The target was a MarR family transcriptional regulator.

Target sequence: MKELKIKRVYEAPALDDGVRILVDRLWPRGIKKEDAHIDFWDKEIAPSTELREWFGHKPELFEEFSKKYMQELKNHEDRLKEIKEMLKTKNVTLVYGAKDTKDNQAVVLKKVIDKI

Starting nanobody, numbered sequentially along the chain: QVQLQESGGGLVQPGGSLRLSCAASGFTLNGSLLSWVRQAPGEGREWVSFIITTEGYIYYADSVKGRFTIARDNVKNTLYLLMDSLKSDDTAVYYCAKRPQFSGADSRLYWGQGTQVTVSS

Here is the predicted structure of the unmutated complex.
């Protein structure tokens, strides 16, 4: 398996990022599409709007957010398998906009994909 | 409305060849992840091959590498899977599938109805 990476959208793209997948429902503020080098904008596997708003980036809610988001991801098994298949031959980078590099949806999503 | 229709399946002997076609309507092929996915009876889905059309990146599963070729014809709006050196383990229903690479509203996976491939002596 190649590497599954996590990167904030405001960090510079690198060649070893491989397939770059944006996992936000809203396009990142201040980033032009041509500058982001995003291969996929995966709105459907990002946390639901309701869950994102409930979480509000509050670190104390992250454990419960993770459980709820993992439940949502059960409805997207096909996309998770597609990403896993890409990893057989290319790096994949999950790209996110949130400021908190520890307590964000990309961390949870990587954990789920790693265990497939 | 996005529609995908596979054709070209059938019965073939081991070592034989087939060409699957997937006629697309309601979208152009460019700007999508285009896939061939197969499912044998009682088994899960296996991504056989895909192309990331904006990059031209092509993936083949190890089980088919060197034997299968994905191709597309943008004029006919058709995706192909050229299958050579077929084995009994290739017996499955083959689906083409499409996911927009960049959809502001919808990144869902769209499926065709499937075409049966049977490799049997």
């Amino acid at each position: 398996m190649k590497e599954l990476k996590i990167k904030r959208v405001y960090e510079a793209p690198a060649l070893d990022d491989g397939v770059r997948i944006l996992v936000d429902r809203l396009w990142p503020r201040g980033i032009k599409k041509e500058d982001a080098h995003i291969d996929f904008w995966d709105k459907e596997i990002a946390p639901s709007t309701e869950l994102r708003e409930w979480f509000g980036h509050k670190p104390e809610l992250f454990e419960e957010f993770s459980k709820k988001y993992m439940q949502e991801l059960k409805n997207h098994e096909d996309r998770l398998k597609e990403i896993k298949e890409m990893l057989k031959t290319k790096n994949v980078t999950l790209v996110y906009g949130a400021k908190d590099t520890k307590d964000n949806q990309a961390v949870v999503l990587k954990k789920v994909i790693d265990k497939i | 409305q996005v529609q995908l229709q596979e054709s070209g399946g059938g019965l073939v002997q081991p070592g034989g060849s087939l060409r699957l076609s997937c006629a697309a309507s309601g979208f152009t092929l460019n700007g999508s992840l285009l896939s061939w996915v197969r499912q044998a009876p009682g088994e899960g889905r296996e991504w056989v091959s895909f192309i990331i059309t904006t990059e031209g990146y092509i993936y083949y599963a190890d089980s088919v590498k060197g034997r299968f070729t994905i191709a597309r014809d943008n004029v006919k709006n058709t995706l192909y899977l050229l299958m050579d050196s077929l084995k009994s383990d290739d017996t499955a229903v083959y689906y083409c599938a499409k996911r927009p690479q960049f959809s502001g509203a919808d990144s869902r996976l769209y499926w065709g109805q499937g075409t049966q491939v049977t490799v049997s002596s």

All structures and binding effects described here came from computation, not measurement.

## Variant 1: Arg99→Tyr

The starting nanobody had no reliable placement on the target, so its CDR3 residue Arg99 had no assignable partners. Arg99→Tyr was a predicted loss for binding. The variant's placement was also uncertain, leaving no contacts to explain the result.

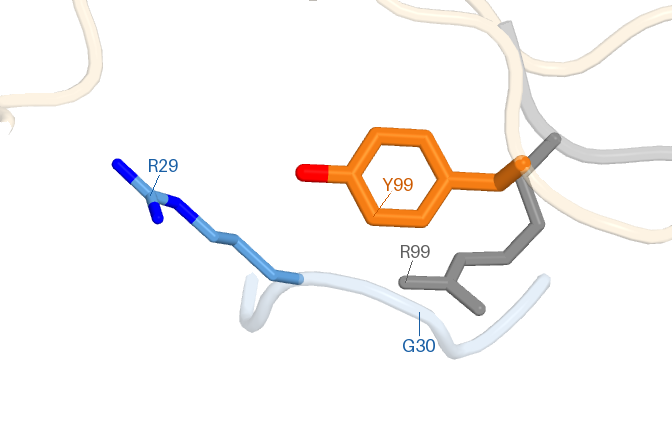
Arg99→Tyr near target Arg29 and Gly30, with the old binder overlaid on the new pose, the old side chain gray, the new one orange and target residues blue. Only one of the repeated predictions is pictured each time, with dashes for its possible hydrogen bonds; the text follows the consensus of the predictions, so the two can differ.

## Variant 2: Phe50→Tyr

Phe50, in CDR2, likewise had no defined contacts. Binding-wise, the Phe50→Tyr variant was predicted to be impaired. Adding a hydroxyl to the ring left the complex unresolved.

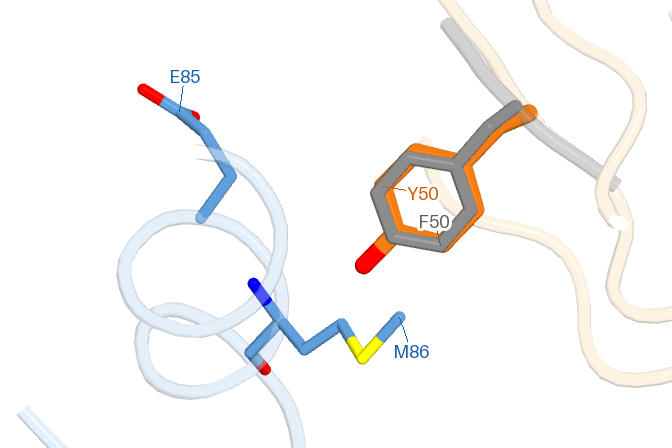
Phe50→Tyr beside target Glu85 and Met86.

## Variant 3: Phe102→Pro

This swap replaced a CDR3 aromatic whose partners were unknown. Once Phe102→Pro was made, the modelled interaction was undermined. No clear pose emerged, though losing the aromatic ring or constraining the backbone may have mattered.

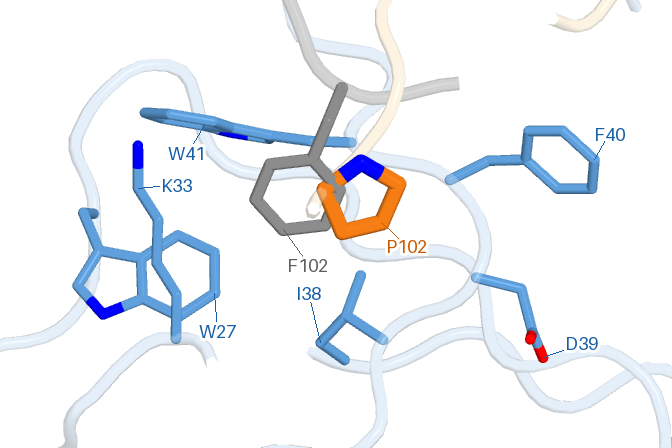
Phe102→Pro among target Trp27, Lys33, Ile38 and Trp41.

## Variant 4: Arg108→Ser

Arg108→Ser removed a long, positive CDR3 side chain with no established partner. Of the running best and this variant, the better predicted binder was the running best. With neither docked convincingly, the cause remained open.

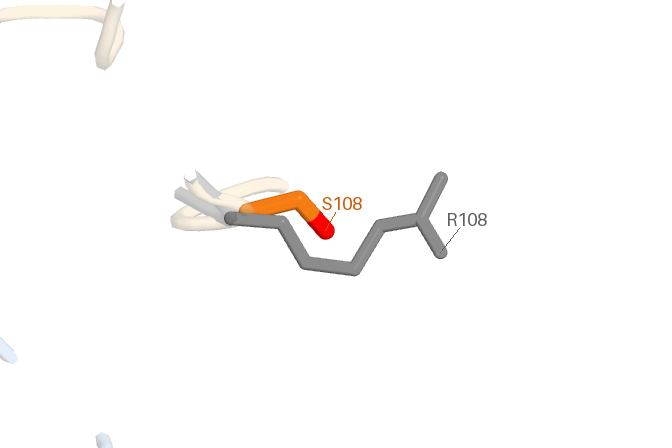
Arg108→Ser, with the old binder overlaid on the new pose and no target residue close enough to draw.

## Variant 5: Ser107→Tyr

A bulky ring replaced CDR3's Ser107, whose surroundings were undefined. After Ser107→Tyr, the computed affinity was lower. Again there was no dependable geometry to interpret.

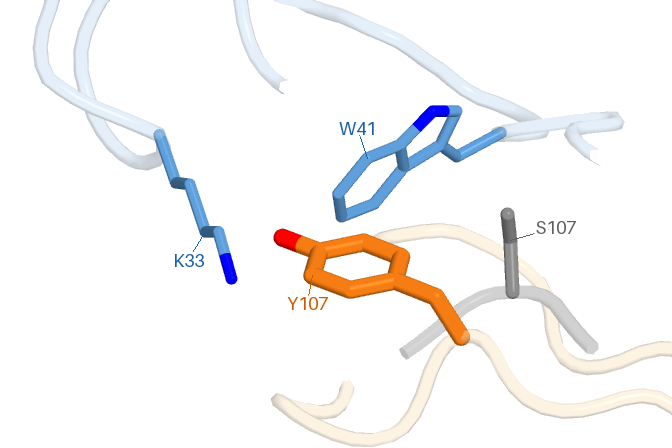
Ser107→Tyr near target Lys33 and Trp41, with the old binder overlaid on the new pose.

## Variant 6: Ile52→Tyr

Ile52→Tyr exchanged a branched CDR2 side chain, its contacts unassigned, for a larger aromatic. This binder was expected to bind more weakly than the running best, still the starting design. Its pose was too uncertain to suggest why.

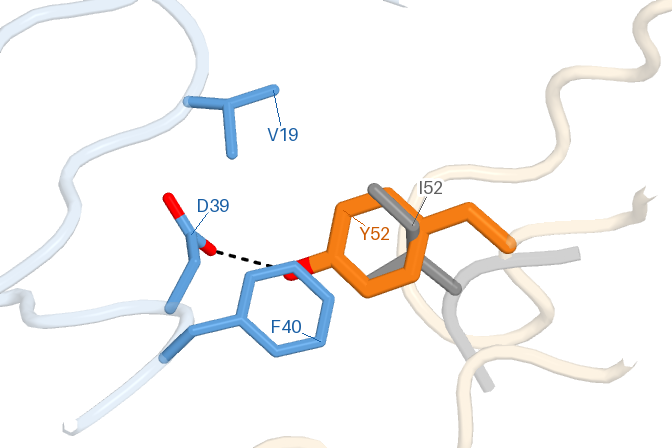
Ile52→Tyr beside target Val19, Asp39 and Phe40.

## Variant 7: Tyr59→Ser

Tyr59, another CDR2 residue without defined partners, was trimmed to serine. The swap was a large predicted gain for binding. The nanobody now took a well-defined pose, with Ser59 hydrogen-bonded to Glu85 on a target helix. A small hydroxyl-bearing residue probably fitted there more easily than the ring. This became the running best.

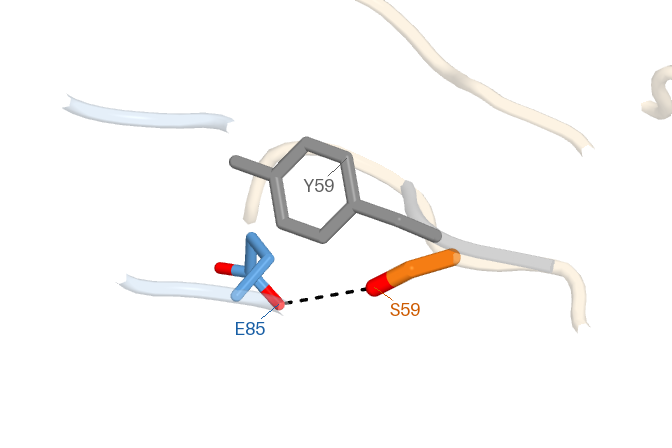
Tyr59→Ser beside target Glu85, with the old binder overlaid on the new pose.

## Variant 8: Gly104→Ile

Gly104 in CDR3 only grazed target Lys33. In predicted binding, the Gly104→Ile variant was severely impaired. The defined pose disappeared, perhaps because the loop lacked room for a branched side chain or needed glycine's backbone freedom.

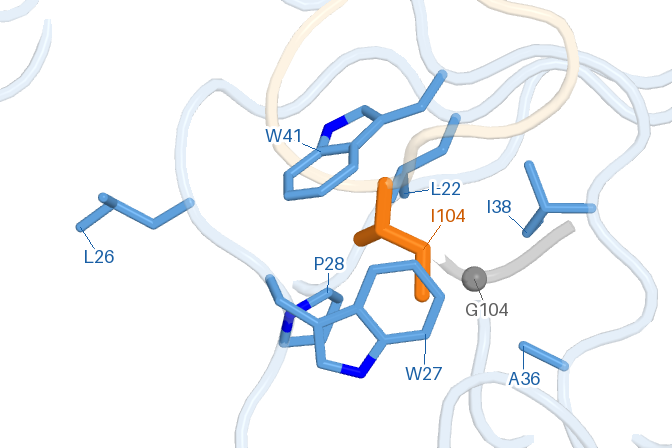
Gly104→Ile overlaid on the earlier pose, among target Leu26, Trp27, Ile38 and Trp41.

## Variant 9: Phe50→Tyr

In the Ser59 background, the nanobody's Phe50 rested against target Glu82, Glu85 and Met86. Once Phe50→Tyr was made, the computed interaction was badly undermined, and no reliable placement remained. Tyrosine had now lost in both backgrounds, plausibly because its hydroxyl was costly to bury against this helix.

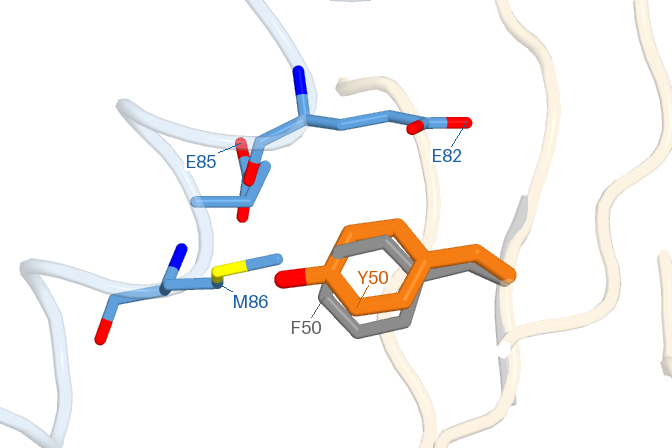
Phe50→Tyr overlaid on the earlier pose, against target Glu82, Glu85 and Met86.

## Variant 10: Gln101→Leu

Gln101 in CDR3 lay against target Phe40. Between the running best and the Gln101→Leu variant, the predictions favored the running best by far. The variant had no settled pose. Leucine can pack well against a phenyl ring, so the loss suggested that glutamine's polar amide mattered too.

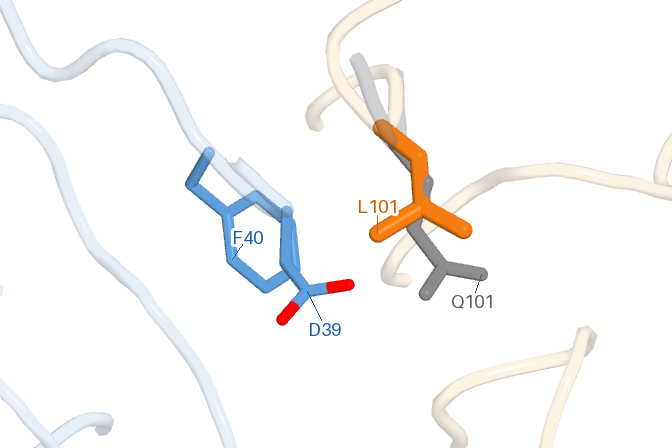
Gln101→Leu beside target Asp39 and Phe40.

## Variant 11: Glu55→Asp

Glu55 in CDR2 formed a salt bridge with target Lys90. After Glu55→Asp, the predicted affinity was higher. The bridge persisted, while the nanobody's Gln101 left target Phe40 to pack against and hydrogen-bond with Asp39. The shorter acid may have seated the loops more favorably, and it was carried forward.

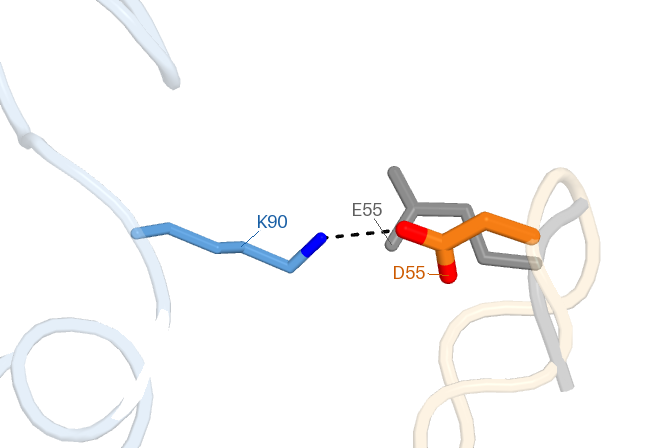
Glu55→Asp beside target Lys90.

## Variant 12: Ser59→Tyr

The nanobody's Ser59, hydrogen-bonded to target Glu85, was returned to tyrosine. This binder was predicted to bind far more weakly than the running best. Its placement became uncertain, suggesting that Asp55 could not compensate for bulk at position 59.

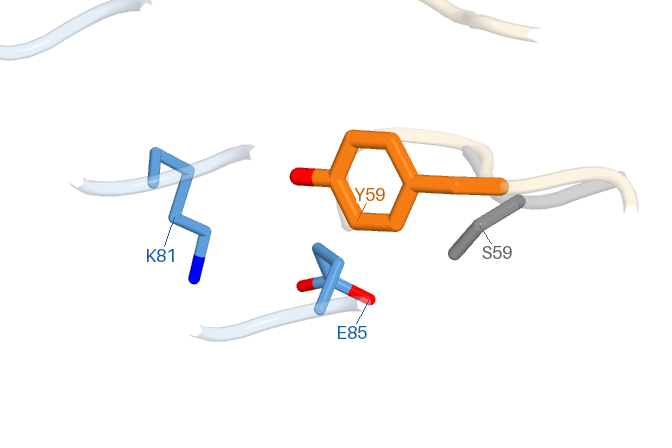
Ser59→Tyr overlaid on the earlier pose, near target Lys81 and Glu85.

## Variant 13: Asp55→Asn

Asp55→Asn neutralized the nanobody's salt-bridge partner for target Lys90. It was a large loss for modelled binding, and left no trustworthy pose. Because the two side chains are nearly the same shape, the missing charge was the likely cause.

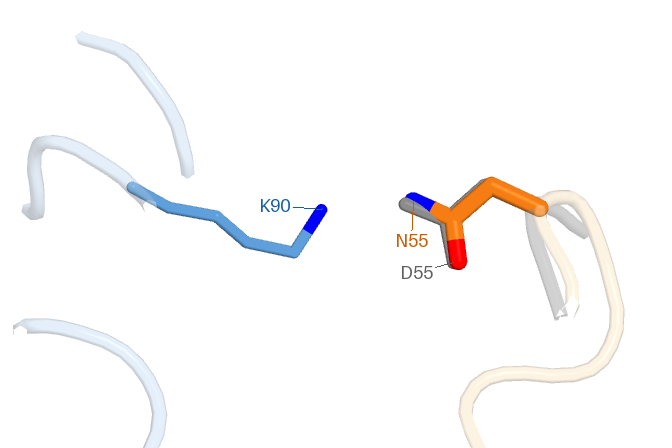
Asp55→Asn overlaid on the earlier pose, beside target Lys90.

## Variant 14: Ser32→Asn, Asp55→Arg and Gly56→Asp

Ser32→Asn in CDR1 came with Asp55→Arg and Gly56→Asp in CDR2. Of the old residues, only Asp55 had a steady partner, target Lys90. Binding-wise, the variant was predicted to be improved, and it became the running best.

The pose shifted. Arg55 made a salt bridge with target Asp39 and a hydrogen bond to the Gly18 backbone, while Asn32 and Asp56 found no lasting contacts. The nanobody's Leu33 gained packing against target Met86, and its Ile52 against Val19 and Phe40. In exchange, its Ser35 let go of target Glu82, and its Arg45 of Asn75 and Asp78. The new charge pairing and hydrophobic contacts probably outweighed those losses, although no single swap could be credited.

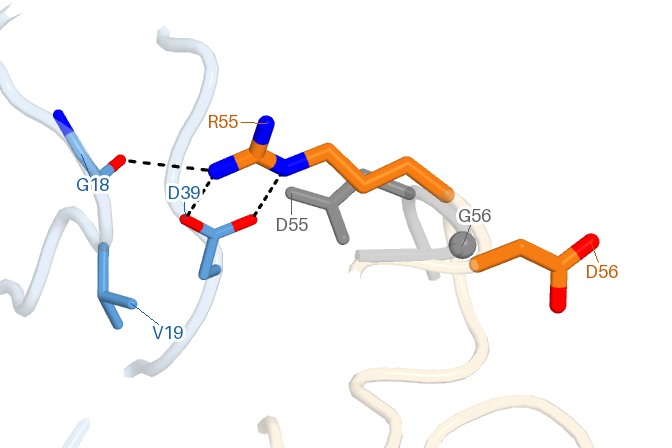
Asp55→Arg and Gly56→Asp near target Gly18, Val19 and Asp39, with the old binder overlaid on the new pose.

## Variant 15: Arg55→Phe

The nanobody's Arg55 held target Asp39 and the Gly18 backbone. With Arg55→Phe in place, the predicted interaction was greatly weakened. Phenylalanine lay against target Asp39 and Lys90 but could supply neither polar bond. Elsewhere, packing on target Val19 and Met86 was lost, while contacts with Glu82, Glu85 and Thr89 appeared. These were apparently a poor substitute for the charged anchor and hydrophobic fit.

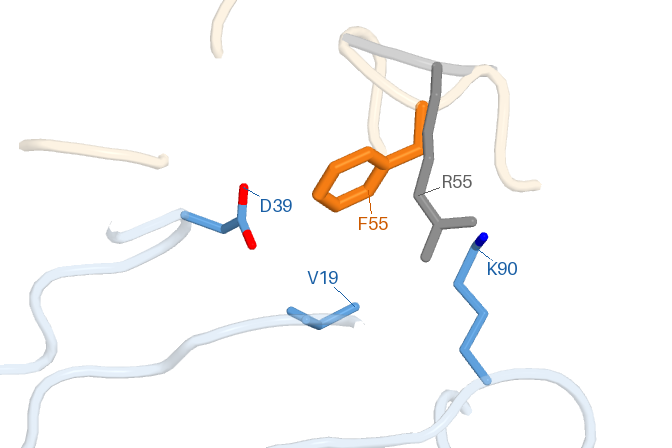
Arg55→Phe near target Val19, Asp39 and Lys90, with the old binder overlaid on the new pose.

## Variant 16: Arg55→Lys, Ser59→Tyr and Leu109→Glu

In the running best, Arg55 engaged target Gly18 and Asp39, Ser59 now hydrogen-bonded to target Thr89 and touched Lys90, and CDR3's Leu109 leaned on target Glu82. Of that design and the variant carrying Arg55→Lys, Ser59→Tyr and Leu109→Glu, the running best was much the better predicted binder.

In a shifted pose, Lys55 kept both of arginine's partners. Tyr59 lay against target Glu85 and Met86, and Glu109 bridged to target Arg79 but approached the like-charged Asp78. Lost contacts included the backbone hydrogen bond from the nanobody's Ile58 to target Lys90. Earlier results made Tyr59 the main suspect, but the swaps were not separated.

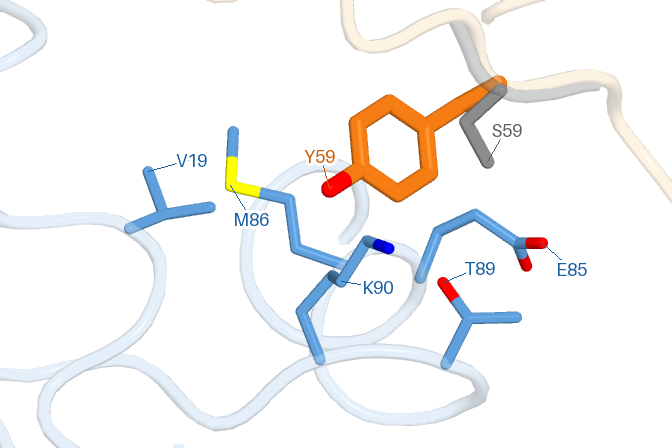
Ser59→Tyr near target Glu85, Met86, Thr89 and Lys90, with the old binder overlaid on the new pose.

## Variant 17: Arg55→Asn, Ser59→Tyr and Ser107→Thr

Arg55→Asn and Ser59→Tyr changed the residues holding target Gly18, Asp39, Thr89 and Lys90, while Ser107→Thr changed one that just brushed Glu44. After these swaps, the computed affinity was much lower.

Asn55 made only a hydrogen bond to target Asp39, Tyr59 reached target Glu85 and Lys88, and Thr107 stayed peripheral. The pose moved, costing the nanobody's Ile58 and Ser103 their hydrogen bonds to target Lys90 and Glu44, respectively. Lost charge at 55 and added bulk at 59 may both have contributed.

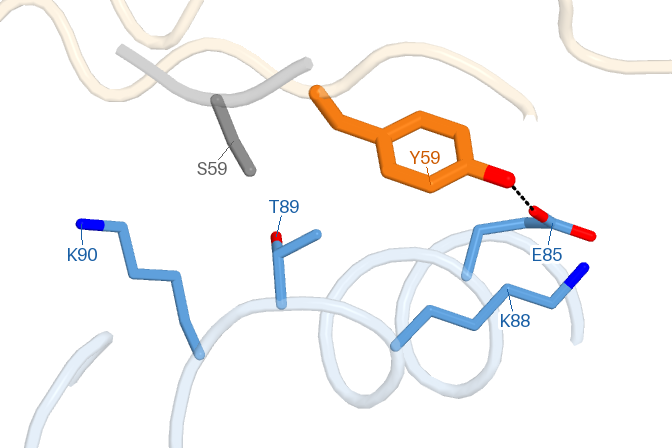
Ser59→Tyr among target Glu85, Lys88, Thr89 and Lys90.

## Variant 18: Leu33→Gly, Ile52→Ala and Ser59→Ala

Leu33→Gly, Ile52→Ala and Ser59→Ala shortened three side chains. CDR1's Leu33 had covered target Phe40 and Met86, Ile52 had met target Val19, Asp39 and Phe40, and Ser59 had engaged target Thr89 and Lys90. This binder was expected to bind far more weakly than the running best. It had no convincing pose, probably from stripping away hydrophobic packing and a hydrogen bond together, though each swap's share was unknown.

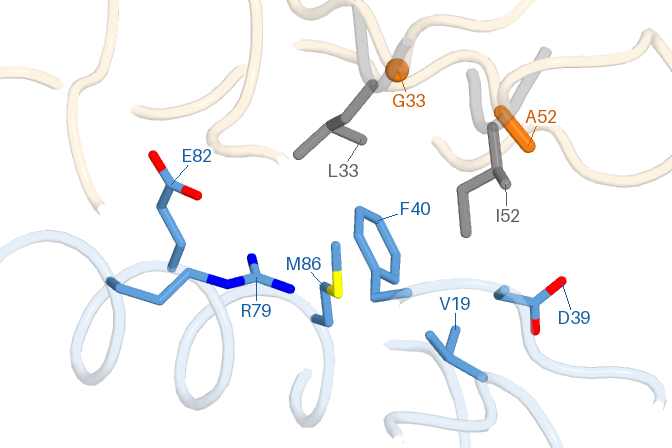
Ile52→Ala and Leu33→Gly overlaid on the earlier pose, near target Val19, Asp39, Phe40 and Met86.

## What the target wants from a binder

The best design overall was variant 14, with a well-defined interface and far better predicted binding than the start. It carried Ser32→Asn, Glu55→Arg, Gly56→Asp and Tyr59→Ser.

Final sequence: QVQLQESGGGLVQPGGSLRLSCAASGFTLNGNLLSWVRQAPGEGREWVSFIITTRDYISYADSVKGRFTIARDNVKNTLYLLMDSLKSDDTAVYYCAKRPQFSGADSRLYWGQGTQVTVSS

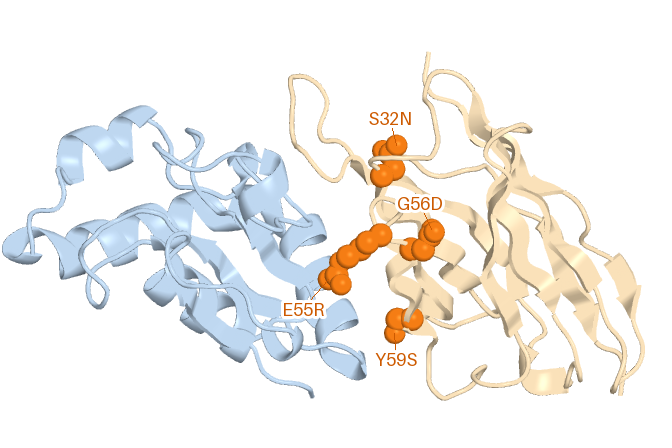
The whole final complex, with the target pale blue, the binder pale orange and side chains that differ from the start as orange spheres.

The predictions favored a hydrophobic center, with the nanobody's Leu33, Phe50 and Ile52 covering target Val19, Phe40 and Met86. Alongside it, CDR3's Gln101 and Ser103 paired backbone to backbone with the target strand at Trp41, and Phe102 nestled among target Trp27, Lys33, Ile38 and Trp41. The nanobody's Arg99 added a salt bridge to target Glu82.

In CDR2, they favored a small hydrogen-bonding serine at 59 and a charge at 55 with an opposite charge to meet: aspartate for target Lys90 or, in the final pose, arginine for target Asp39. They disfavored tyrosine at 50 or 59, neutral residues at 55, leucine at 101, bulk at 104, and trimming 33, 52 and 59 together.